Student: Which surface of the target does this binder cover?

Tutor: A patch of loops, with neighbouring strands and helices, on a domain of human bromodomain adjacent to zinc finger domain protein 2A. The binder is a nanobody.

Student: Here is the target: GSGSGDVMRRRIATPEEVRLPLQHGWRREVRIKKGSHRWQGETWYYGPCGKRMKQFPEVIKYLSRNVVHSVRREHFSFSPRMPVGDFFEERDTPEGLQWVQLSAEEIPSRIQAITGKRG

And the starting binder: QVQLQESGGGLVQAGGSLRLSCAASGGTSIINLMGWFRQAPGKEREFVAASLWNSGDTYYADSVRGRFTISRDNAKNTVYLEMNSLKPEDTAVYYCAARDKRKPRYGSNGGMSFWGQGTQVTVSS

This is the structural model for those sequences.
């Protein structure tokens, strides 16, 4: 455990909670590529004004600097395994490496690959 | 087709105030966000302020927070930008912008779907 207590307690947000910001002008992207040992995913958020946020503290700051009634910090997850938003995979194409958006049918298998689970 | 018309720009001395208006017409039920961007000569267009239609959430660029206030009149499909304590650095063409709630957001400019023609704001020292 941590020192005098958990300063940042981990919460497991549900997909329904994570979808709420997308109903209020936010966008969530997950970028997936093959790393040296396993598949890797990186989550980005875009706020209603278009500001890109690559990590949770940036979202907290953004929420605190604006008047936001529609969502709270509990509605955000940077887990690449959260099946919400737009998923992109880096693929080798005839034009070189490019980001290709995944279909809804492709996403579950890619999330499983990020966790390393074998079926 | 959604059209946006800005008004209220002009010349003002530093420390002064202006109020911009932007009226939306034509198929406006698809709009979920309206706001303002600005572009100074030789610079990229930058976000200024925006308001979400349903929730009333407001968002501001750091450079204008505390000096500018965005407001809206949903019945008139109009947003306003009250600009106070104006500085020469605020000189720019101000563009009204709106977002289609049905389309994915990509790239810079917040994924805005509709743009006005712009109104010039000039702040003299």

How are the variants judged?

Tutor: Structures, and any gain, loss or preservation of binding, are computed rather than measured. Each variant is compared with the baseline, the best design so far. Numbering is sequential along each chain, not by an antibody scheme. Mutations are always in the binder, and the residues they contact are the target's.

Student: Take S55V, D57S and Y59V, in CDR2. Ser55 rests on Ser70. Asp57 lies against Val68, His69 and Ser70, hydrogen-bonding to the backbone of the last two and the Ser70 side chain. Tyr59 covers Pro48, Tyr62, Asn66 and Val68. Is the variant predicted to be less sticky?

Tutor: Yes, far less, with no reliable placement on the target. Shortening both a hydrogen-bond acceptor and a broad ring may cost too much, but the three effects cannot be separated.

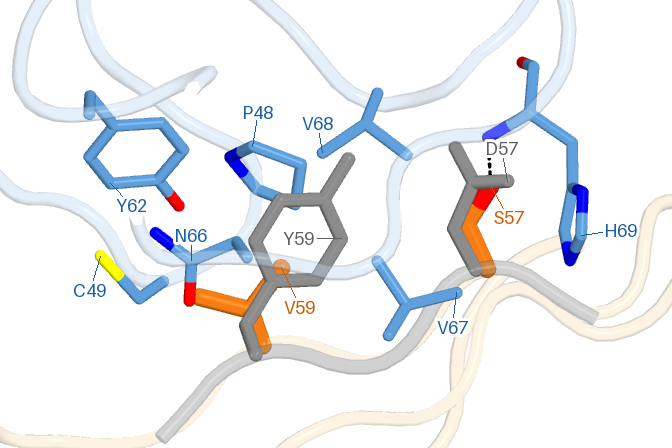
Y59V and D57S near target Pro48, Tyr62 and Val68, with old side chains gray, new ones orange and target residues blue. Only one of the repeated predictions is pictured each time, with dashes for its possible hydrogen bonds; the text goes by what most predictions agree on, which may be fewer bonds.

Student: Gly56 grazes His69, and Arg105 in CDR3 makes a backbone hydrogen bond to Arg27. After G56D and R105Q, how well should the binder bind?

Tutor: Probably better, so this becomes the baseline. Asp56 only brushes Val67 and His69, and Gln105 has no lasting contact here. The contacts don't explain the gain.

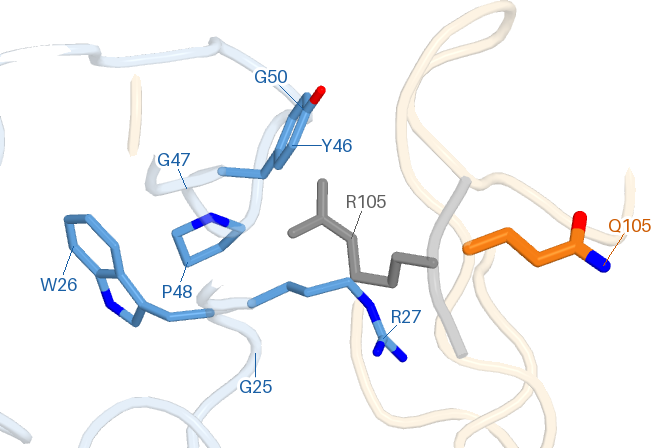
R105Q beside target Gly25, Arg27 and Tyr46.

Student: Asp57 holds the His69–Ser70 loop, and Arg99 hydrogen-bonds to the Pro48 backbone. Is the D57Q, R99L variant a weaker or stronger partner in the model?

Tutor: Much weaker, it appears, with no dependable binding geometry. Glutamine is longer and uncharged, and leucine's side chain cannot donate a hydrogen bond. Either could be responsible.

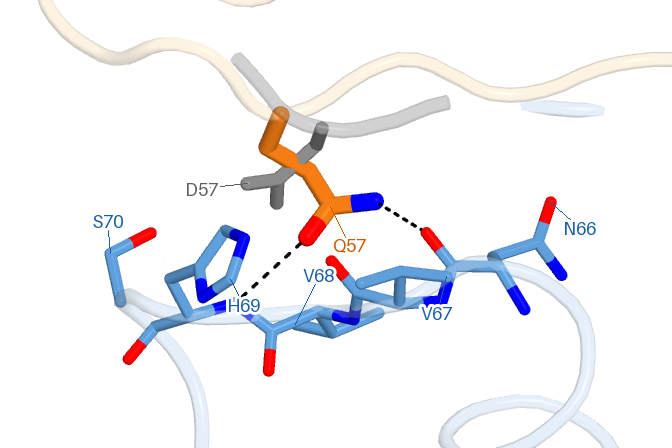
D57Q beside target Val68, His69 and Ser70.

Student: Thr58 pairs backbone to backbone with Val67, and Tyr106 leans on Arg27. Are T58A and Y106R predicted to impair binding?

Tutor: No, predicted binding improves, and both are carried forward. Ala58 keeps the backbone bond and now nestles against Val67, which may suit a small nonpolar side chain. Arg106 only skims Arg27, and the binder's Arg65 loses its hydrogen bond to Asn66. Neither mutation can take the credit alone.

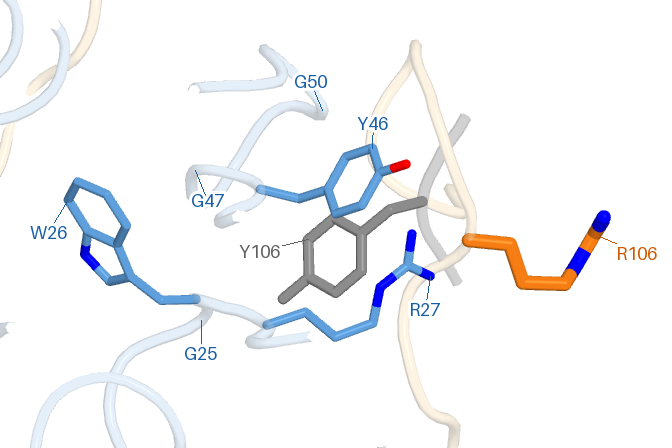
Y106R near target Trp26, Arg27 and Tyr46.

Student: Ile30 in CDR1 has no regular contact, and Ser108 just reaches Gly50. With I30S and S108A, does the modelled binder become less sticky?

Tutor: No, about equally sticky, so the baseline stays. Neither new residue holds onto the target, and presumably there was little to lose.

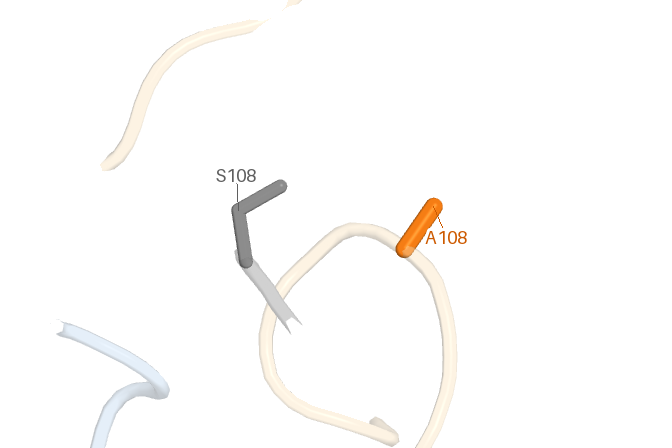
S108A, with the old binder laid onto the new pose and no target residue close enough to draw.

Student: Asp56 brushes Val67 and His69, and Asn109 brushes Cys49. What binding is expected after D56L and N109Y?

Tutor: Probably about the same, and neither is kept. Leu56 settles against His69, Tyr109 still only grazes Cys49, and the binder's Gln105 gains contact with Gly25. These edge positions seem to accept bulk without rewarding it.

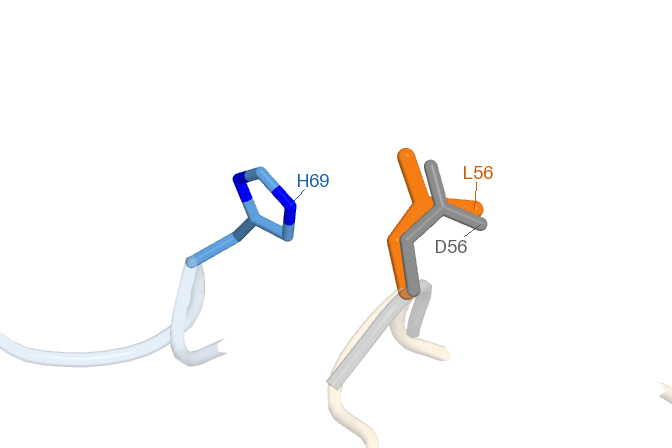
D56L beside target His69.

Student: Now D57G and G110A. Asp57 bonds to His69 and Ser70, while Gly110 lightly touches Pro48, Cys49 and Gly50. Weaker or stronger, by prediction?

Tutor: Far weaker, it appears, and the complex cannot be modelled with confidence. Glycine has no side chain to accept those hydrogen bonds, a likely cause, though Ala110 may contribute.

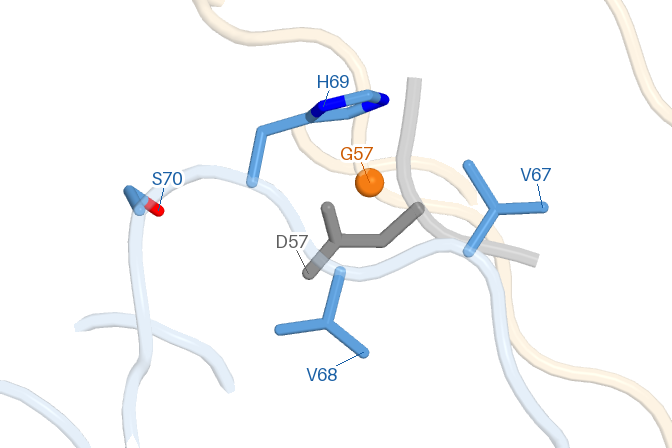
D57G beside target Val68, His69 and Ser70.

Student: D57M replaces the same hydrogen-bonding aspartate, and N109M changes the light contact with Cys49. Do they impair modelled binding?

Tutor: Yes, it is severely impaired, with no trustworthy arrangement. Position 109 tolerated tyrosine, so suspicion falls on Met57, a poor substitute for a carboxylate facing polar groups.

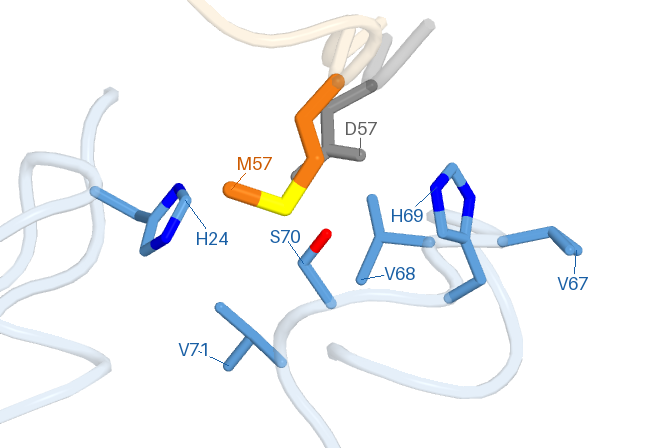
D57M near target His24, His69 and Ser70.

Student: Consider D57Y with Q105L. Asp57 grips its loop as before. In the current baseline, Gln105 lies against Arg27, bonds to it through its own backbone, and hydrogen-bonds to the backbone of Tyr46 and Gly47. Is less stickiness predicted?

Tutor: Yes, much less, and no convincing complex emerges. Tyrosine is probably too bulky to reproduce aspartate's bonds, and leucine gives up glutamine's polar tip.

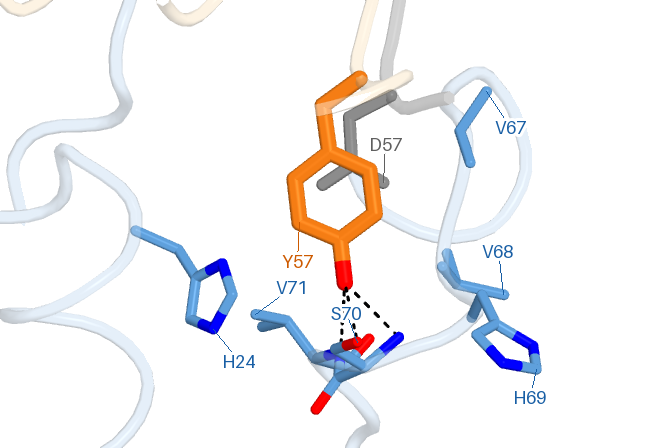
D57Y near target Val68, His69 and Ser70.

Student: Leu52 sits against His24, and Arg106 skims Arg27. After L52I and R106K, how well should it bind?

Tutor: Probably less well, although both mutations are conservative. Ile52 touches His24 and Pro48, Lys106 grazes Phe88 instead of Arg27, and the binder's Tyr59 gains a hydrogen bond to Trp26. These added contacts leave the decline unexplained.

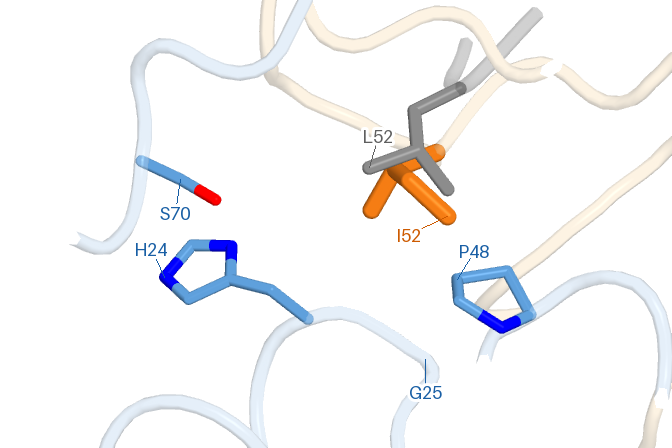
L52I near target His24 and Pro48.

Student: What about L52A and Y59F? Leu52 meets His24, and Tyr59 spans Pro48, Tyr62, Asn66 and Val68. Is the modelled partner weaker or stronger?

Tutor: Weaker, it appears. Phe59 keeps all those neighbours, while Ala52 loses its hold on His24. That suggests leucine's reach matters, though the missing tyrosine hydroxyl could matter too.

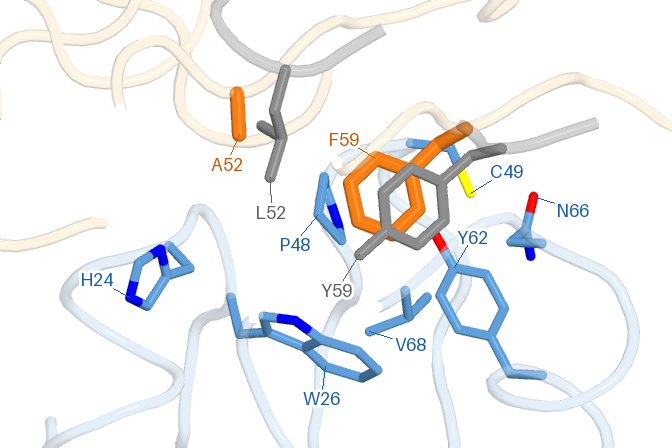
Y59F and L52A near target His24, Pro48, Tyr62 and Val68.

Student: Gln105 engages Arg27, Tyr46 and Gly47, and Ser108 just reaches Gly50. Are Q105Y and S108A expected to impair binding?

Tutor: No, predicted binding is left about intact, and the baseline stands. Tyr105 keeps the packing and backbone bond with Arg27, and hydrogen-bonds to the Gly50 backbone instead, perhaps an even trade. Ala108 makes no lasting contact.

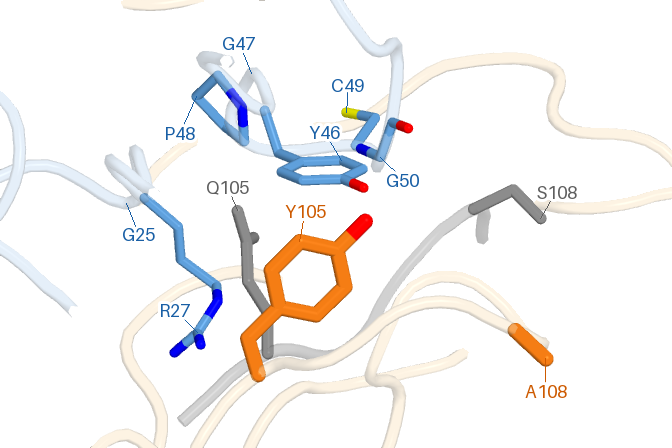
Q105Y and S108A near target Arg27, Tyr46 and Gly50.

Student: D57S and Y59W change the aspartate on the His69–Ser70 loop and the ring over Pro48 and Tyr62. Does predicted stickiness fall?

Tutor: Yes, sharply, with no reliable fit. Tryptophan may crowd the site, but every variant lacking Asp57 has fared this way, so serine's shorter, neutral side chain may be explanation enough.

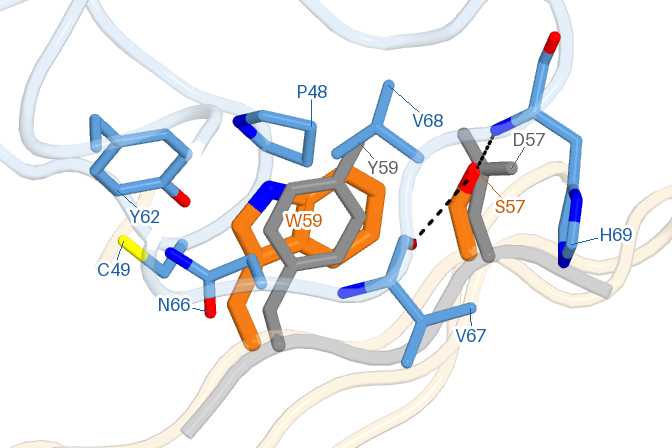
Y59W and D57S near target Pro48, Tyr62, Val68 and His69.

Student: Leu33 in CDR1 rests on Pro48, and Arg106 skims Arg27. How is binding expected to fare after L33T and R106L?

Tutor: Probably less well. Thr33 no longer holds Pro48, and Leu106 only brushes Arg27 and Glu29. Losing nonpolar cover over the proline is a plausible cause, as is putting leucine beside charged residues.

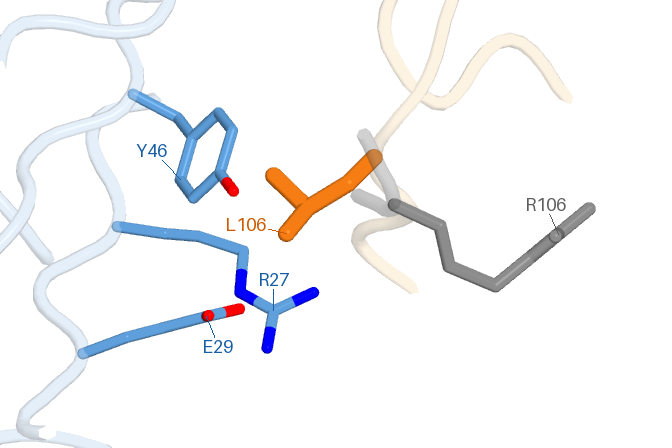
R106L near target Arg27, Glu29 and Tyr46.

Student: Take Q105R, S108A and G110T. Gln105 engages Arg27, Tyr46 and Gly47, Ser108 grazes Gly50, and Gly110 grazes Pro48, Cys49 and Gly50. Is a weaker or stronger partner predicted?

Tutor: Stronger, it appears, and this becomes the baseline. Arg105 keeps the Arg27 contacts and hydrogen-bonds to the backbone of Gly25 and Gly47. Ala108 now rests on Tyr46, Thr110 only brushes Cys49, and the binder's Gly107 gains a backbone bond to Arg27. CDR3 seems better seated as a whole. Since S108A appeared in two neutral variants, and Arg105 was once replaced in an improved one, context probably matters.

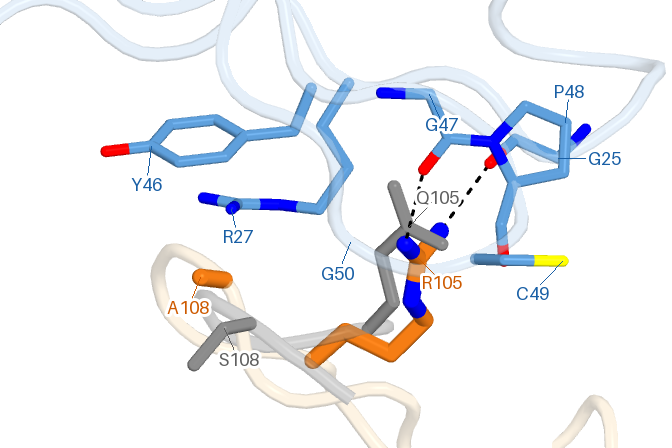
Q105R and S108A near target Gly25, Arg27, Tyr46 and Gly47.

Student: Which design is best overall?

Tutor: That one, with a confidently modelled interface and far better predicted binding than the start. It carries G56D, T58A, Y106R, S108A and G110T, with position 105 back to arginine: QVQLQESGGGLVQAGGSLRLSCAASGGTSIINLMGWFRQAPGKEREFVAASLWNSDDAYYADSVRGRFTISRDNAKNTVYLEMNSLKPEDTAVYYCAARDKRKPRRGANTGMSFWGQGTQVTVSS

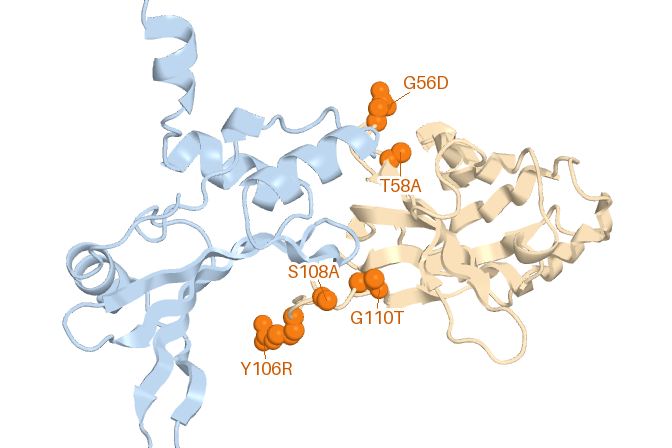
The final complex, with the target pale blue, the binder pale orange and side chains that differ from the start as orange spheres.

Student: So what does this target want from a binder?

Tutor: The predictions favor, above all, a short carboxylate at binder position 57 facing the target's His69–Ser70 loop, though Asp57 was never mutated alone. Beside it they favor a small residue at 58, backbone-paired with Val67, and tyrosine at 59 over Pro48, Tyr62 and Val68. Leucines at 33 and 52 cover Pro48 and His24.

In CDR3, they favor long hydrogen-bond donors at 99 and 105 to reach the target's backbone, and arginine at 106 over lysine or leucine. In the final combination, alanine at 108 suits Tyr46. Two untested framework contacts persist: the binder's Phe47 on Cys49, and its Asp62 in a salt bridge with the target's Arg65.

They argue against replacing Asp57 or shortening either leucine, and show no reward for extra bulk at 56 and 109.